# Mutating a minibinder against a DNA methyltransferase

The target is methylated-DNA--[protein]-cysteine S-methyltransferase from Candidatus Marsarchaeota group 2, or possibly one domain of it.

Target sequence: MVGKTYTEYYSSPIGYYQIVCDDFAVLSVKKVWGEGDSEPNDLARKCACELSEYFGGGRREFSVPVRFDVGTPFQRAVWSTLTKIPCAQTWSYKQVANSLGVKCYRAVGSACGKNPLEIIVPCHRVVDSRGLGGYSAGLDAKVYLLRLEADAVKALLKKV

Starting binder: SEYEELDKVLGWDEKESKAFEELVSILREVKEKNKSLGYLSEEDYKFLKDQINEIAKIFGAKAFIFSIFANDLLENVIESLQ

Predicted structure:
Amino acid sequence: MVGKTYTEYYSSPIGYYQIVCDDFAVLSVKKVWGEGDSEPNDLARKCACELSEYFGGGRREFSVPVRFDVGTPFQRAVWSTLTKIPCAQTWSYKQVANSLGVKCYRAVGSACGKNPLEIIVPCHRVVDSRGLGGYSAGLDAKVYLLRLEADAVKALLKKV
Amino acid sequence: SEYEELDKVLGWDEKESKAFEELVSILREVKEKNKSLGYLSEEDYKFLKDQINEIAKIFGAKAFIFSIFANDLLENVIESLQ
């Protein structure tokens, strides 16, 4: 039985994000075409606030509780592994697969594309060995997120 | 290491850290070479871009993030000369 869910929208520099929660956890964060009807709870509002802080460069980790109510056991294992990739770092699909103890790089890539919790589960931090690879919200969004994360730690970069 | 904290945050190993420090050294040398000119010469700009691309090969999957910082440093050099 599906319980009551709540929806909030966050307007980011790269478009709208839809946030879906229940009473206990964030269930979905997805880039969407436009703002829809919202019916937020406190958790959905908190998630939107944390996204605002992330896009402002001040947040590197999320504190909101999340839960995977969708996906196969393999997909959920991939998504959980992605959360180990720190802000401003990138792993290859091969590195994700190796961390899982599997050799199925294409299946890892497919699971990344099915990620229900964009940004919080950082599939944008997974790259191909030859380049950026793909991203469900588009390559321009991926570049934006990676640049944002690099810029957030730029103060550690001493000028020449 | 001058960039020890940055290396830690970016997850760079000893080889990657040394490669980045080599780039910084090259940038400083070229900046000093061009100081009296008052701008970065086209020849030295091309040389620095080539060095960034070569060094990026050491970084593998980390090359995109490396290139962001490397090109930001190059831009800092260009601005400091003008």

All structures and binding changes here are computed predictions, not laboratory measurements.

## Round 1: L6→I and L10→Y

In the binder's first helix, L6 rests against the target's L156 and L157, while L10 only grazes A88, Q89 and V153. With both mutations, predicted affinity decreases sharply.

Y10 reaches the target's A150 backbone with a hydrogen bond, but I6 loses L156, and the binder's Y3 lets go of L157 and K158. The altered shapes may unseat the binder's N-terminus.

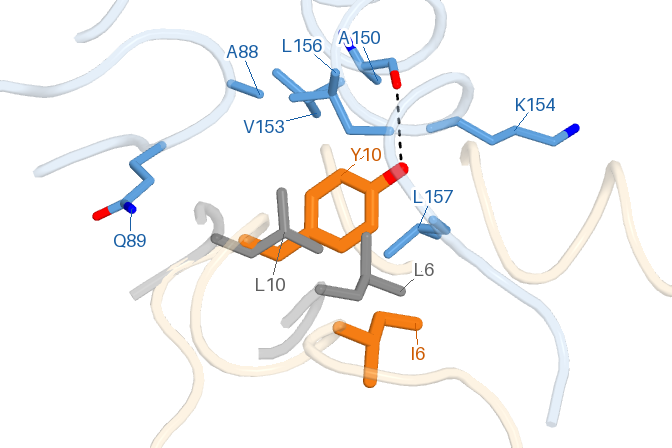
L6→I and L10→Y near the target's A150, V153, L156 and L157, with old side chains gray, new ones orange and target residues blue. Only one of the repeated predictions is pictured each time, with dashes for its possible hydrogen bonds; only those that persist from model to model count as bonds in the text.

## Round 2: L10→E and I65→K

The binder's L10 and I65, the latter in helix 4, both brush the target near A88. The mutant is expected to be a much weaker binder.

No reliable bound arrangement emerges. Placing charges beside a largely nonpolar surface is a plausible cause.

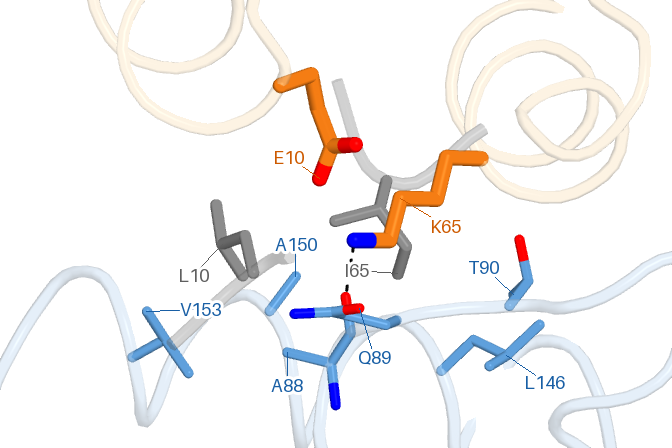
L10→E and I65→K with the target's A88, L146, A150 and V153.

## Round 3: E32→R and D72→E

The binder's E32, in helix 2, has no lasting target contact. D72, in helix 4, forms salt bridges with the target's R147 and K154 but lies near the negative D151. Predicted affinity increases, and both mutations enter the running best.

R32 stays off the target, while the longer E72 trades those charged neighbors for contact with L157. Relief from repulsion may help, though the mutations' shares cannot be separated.

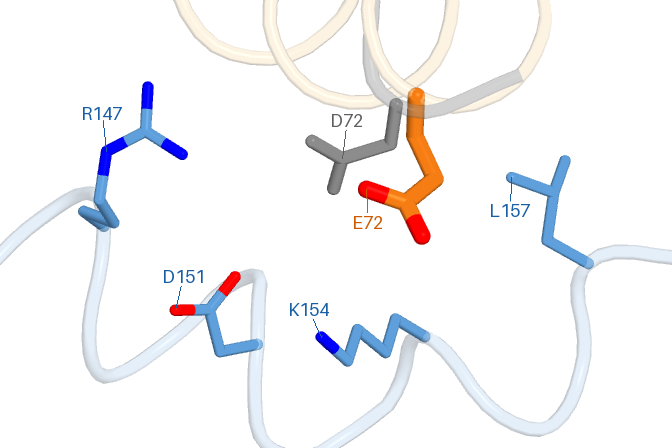
D72→E with the target's R147, D151, K154 and L157.

## Round 4: E79→K

The binder's E79, late in helix 4, makes no persistent contact with the target. Predicted affinity is higher with lysine, so K79 is carried forward.

K79 makes no steady contact either, so contacts do not explain the gain. A less negative binder might suit the target's lysine-rich tail.

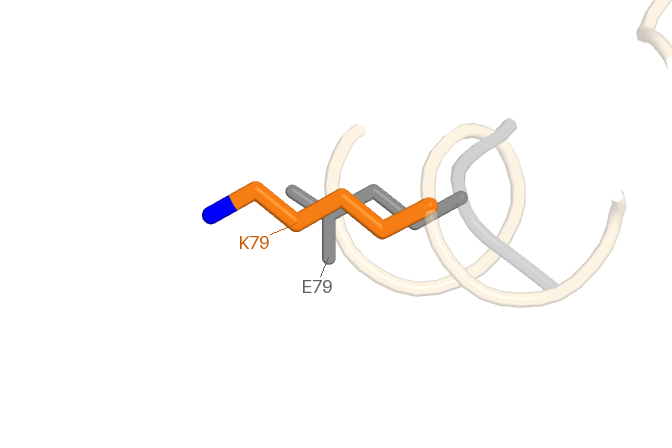
E79→K, with no target residue close enough to be drawn.

## Round 5: L27→N and L73→F

The binder's L27 (helix 2) and L73 (helix 4) both touch the target's final residue, V160, and L73 also meets L157. Predicted affinity is far lower than for the running best.

Neither replacement holds the target, and the binder's E2 and Y3 lose contacts too. A polar amide and a bulky ring probably spoil the nonpolar cradle for the target's tail.

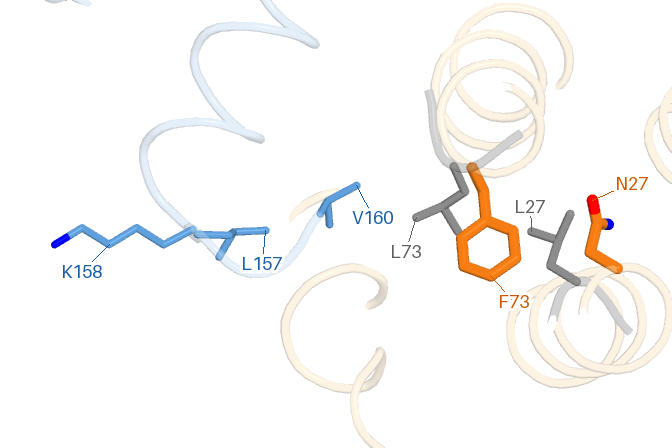
L27→N and L73→F with the target's L157, K158 and V160.

## Round 6: E5→F and R28→I

The binder's E5 lies against the target's L156, and R28, in helix 2, against V160. Exchanging them brings a large decrease in predicted affinity.

F5 and I28 keep the same partners, so the contacts leave the loss unexplained. A nonpolar neighbor does not guarantee that a nonpolar replacement helps.

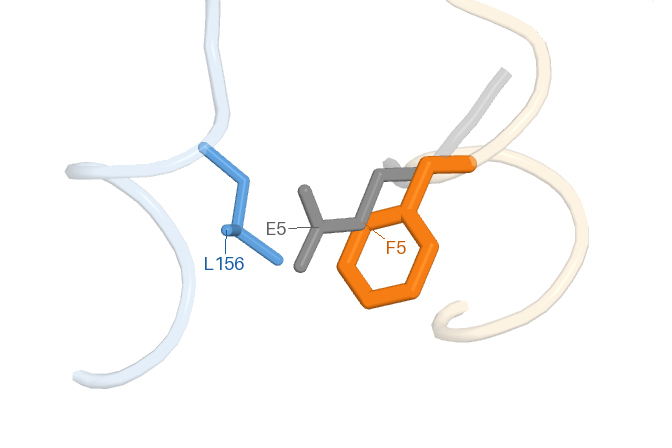
E5→F beside the target's L156.

## Round 7: L6→F and E72→D

In the running best, the binder's L6 touches the target's L156, while E72 touches L157 and now has a salt bridge with K154. This variant is expected to be a weaker binder.

F6 adds the target's V153 and L157. D72 regains R147 but loses L157 and again approaches D151. That fits a preference for glutamate, although F6 could also be responsible.

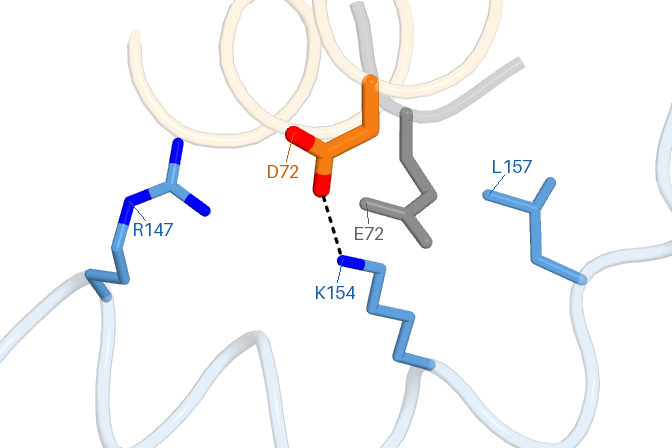
E72→D with the target's R147, K154 and L157.

## Round 8: I65→L and F69→W

The binder's I65 skims the target's A88, T90, L146 and A150. A helical turn away, F69 covers A150, V153, K154 and L157. Predicted affinity decreases steeply.

L65 packs more closely and W69 hydrogen-bonds to the target's A150 backbone, yet the binder's F20 loses L157 and N76 loses K159. Extra bulk may displace the target's tail.

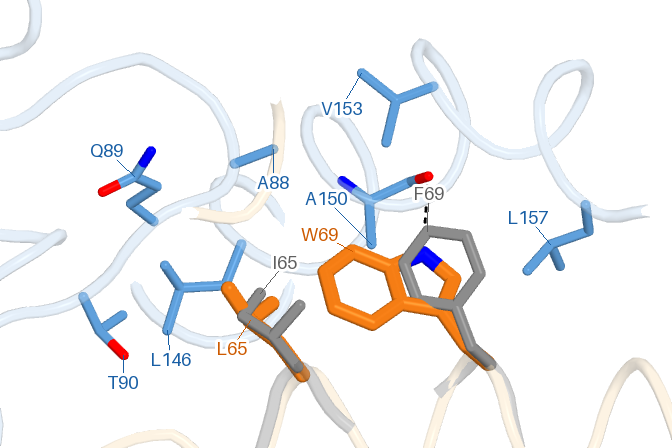
I65→L and F69→W with the target's A88, T90, L146, A150, V153 and L157.

## Round 9: L6→M and K8→Y

In helix 1, the binder's L6 leans on the target's L156, and K8 hardly reaches Q89. Predicted affinity is lower after these mutations.

M6 adds the target's L157, Y8 remains peripheral, and the binder's V9 loses L156. Leucine may fit position 6 best, though every substitution there so far comes with a second mutation.

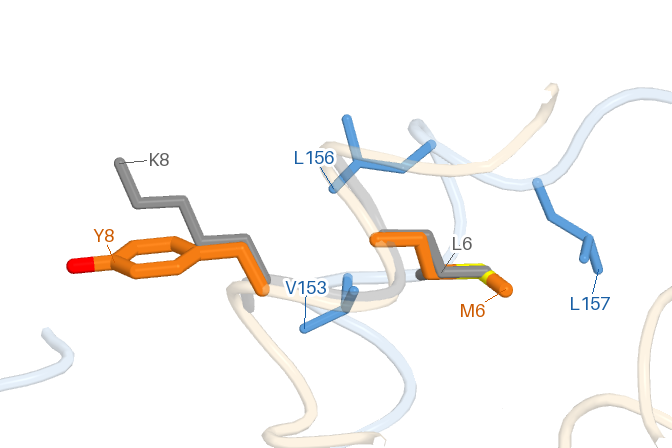
L6→M and K8→Y with the target's V153, L156 and L157.

## Round 10: F64→Y and F69→R

The binder's F64 nestles among the target's L132, V143 and L146, while F69 spans the stretch from A150 to L157. A far weaker binder is expected.

The complex has no dependable predicted arrangement. Burying a hydroxyl and a charge in these nonpolar patches is probably costly.

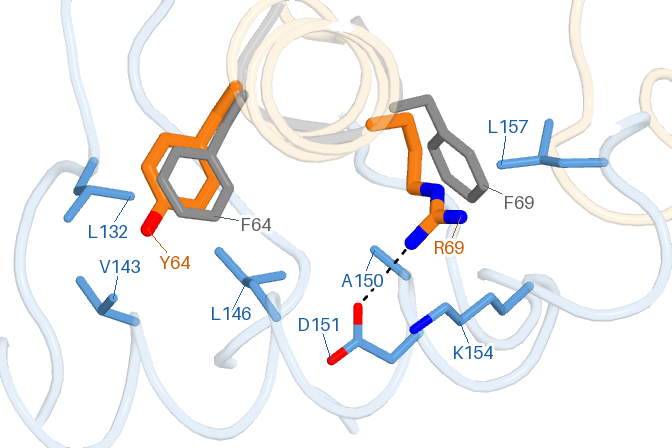
F64→Y and F69→R with the target's L132, V143, L146, A150 and L157.

## Round 11: F69→M and N76→R

Along helix 4, the binder's F69 contacts the target's A150, V153, K154 and L157, and N76 touches K159. Predicted affinity increases, and the running best takes both mutations.

M69 keeps all those partners except V153, which the binder's L10 now meets. R76 lies against the target's L157 and hydrogen-bonds to the K154 backbone, while the binder's R28 gains a bond to the K159 backbone. Flexible nonpolar packing and backbone bonding may both contribute.

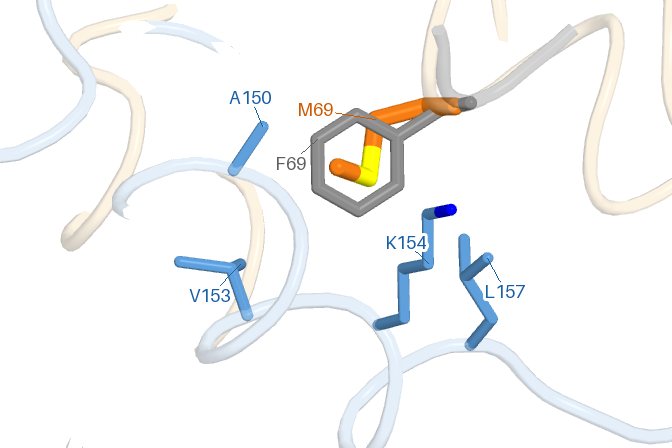
F69→M with the target's A150, V153, K154 and L157.

## Round 12: Y3→S and A61→R

Both positions lie in binder loops. Y3 covers the target's L157 and K158 and hydrogen-bonds to the K158 backbone. A61 touches S92 and bonds through its own backbone to T90. Predicted affinity is much lower.

S3 scarcely reaches the target. R61 finds W91, V127 and Q95 but gives up the T90 bond. The new contacts apparently cannot replace the lost anchors.

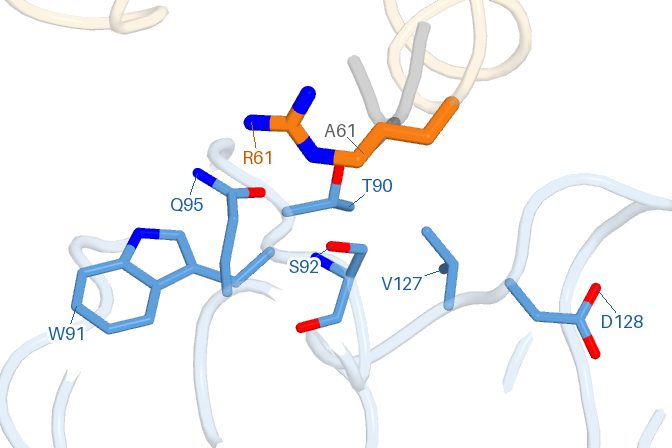
A61→R with the target's T90, W91, S92, Q95 and V127.

## Round 13: L10→A and M69→L

The binder's L10 now sits against the target's A88 and V153, and M69 against A150, K154 and L157. This pair is expected to make a weaker binder.

A10 loses V153 and L69 loses A150, suggesting that both shorter side chains leave gaps.

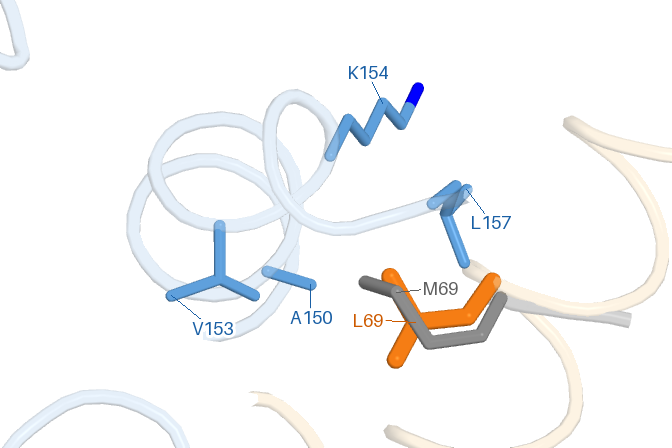
M69→L with the target's A150, V153, K154 and L157.

## Round 14: L10→A and A61→G

The binder's L10 contacts the target's A88 and V153, while A61 holds T90 and S92. Predicted affinity decreases greatly.

A10 again makes only glancing contact, and G61 bonds backbone to backbone with the target's S129 instead of T90. The loss exceeds that of round 13, which shares A10, hinting that glycine lets the loop slip.

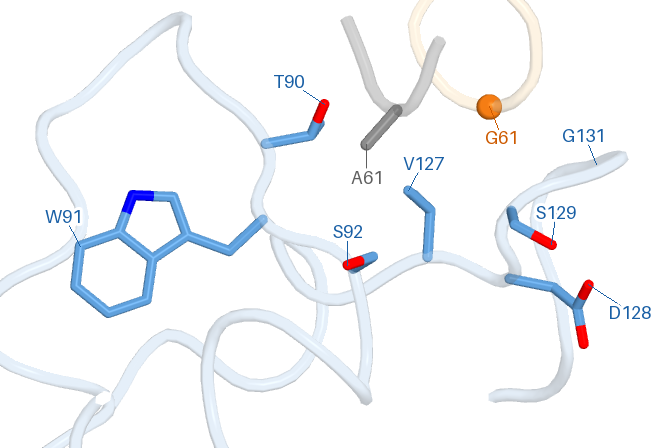
A61→G with the target's T90, S92 and S129.

## Round 15: L10→I

The binder's L10, in contact with the target's A88 and V153, changes alone. Predicted affinity is lower.

I10 loses V153 and only skims A88 and Q89, while the binder's M69 shifts from A150 to V153. Isoleucine branches nearer the backbone, so leucine's shape, beyond its hydrophobicity, seems to matter.

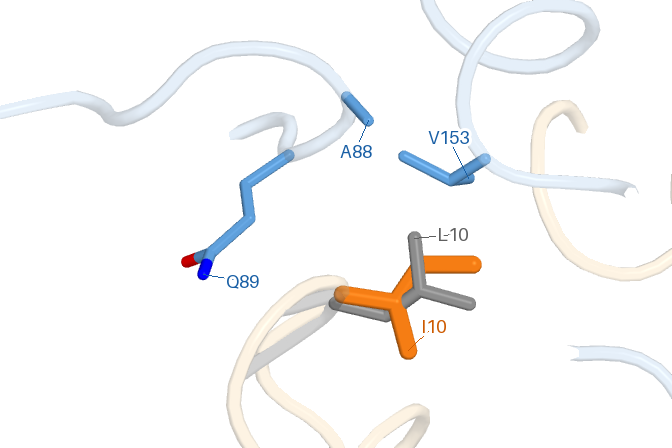
L10→I with the target's A88, Q89 and V153.

## The final design

The overall best comes from round 11 and carries E32→R, D72→E, E79→K, F69→M and N76→R. Its predicted affinity is far higher than the starting binder's, and its interface is modelled with confidence.

Final binder: SEYEELDKVLGWDEKESKAFEELVSILREVKRKNKSLGYLSEEDYKFLKDQINEIAKIFGAKAFIFSIMANELLERVIKSLQ

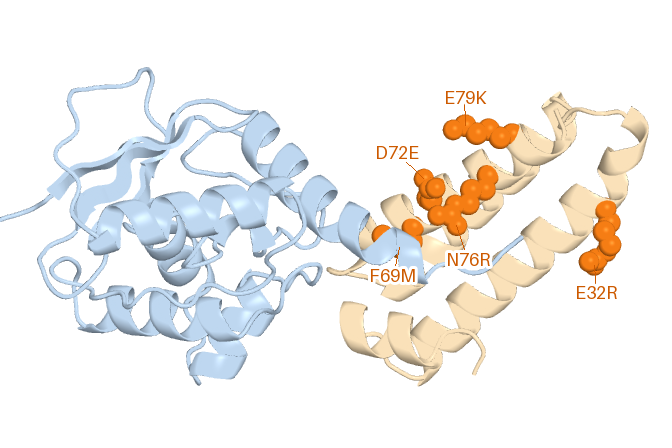
The final complex, with the target pale blue, the binder pale orange and side chains that differ from the start as orange spheres.

## What this target wants

The predictions favor close nonpolar packing along the target's last helix and tail, from L146 to V160. On the binder, that means phenylalanine at 64, flexible methionine at 69 and leucine at 6, 10 and 73, supported by V9, F20, I68 and V77. Only position 10 among these is tested alone, so the other preferences are less certain.

Around this core, the favored design has hydrogen bonds from the binder's Y3, R28, K31 and R76 to the target's backbone, and a small alanine at 61 whose backbone holds the target's T90. Glutamate at binder position 72 reaches the target's K154 and L157 while avoiding D151. Lysine is preferred over glutamate at binder position 79, despite making no steady contact.

The predictions argue against charges at binder positions 10, 65 and 69, larger rings at 10, 69 and 73, and trimming Y3 or L10. They also warn against chasing new contacts at the expense of existing anchors.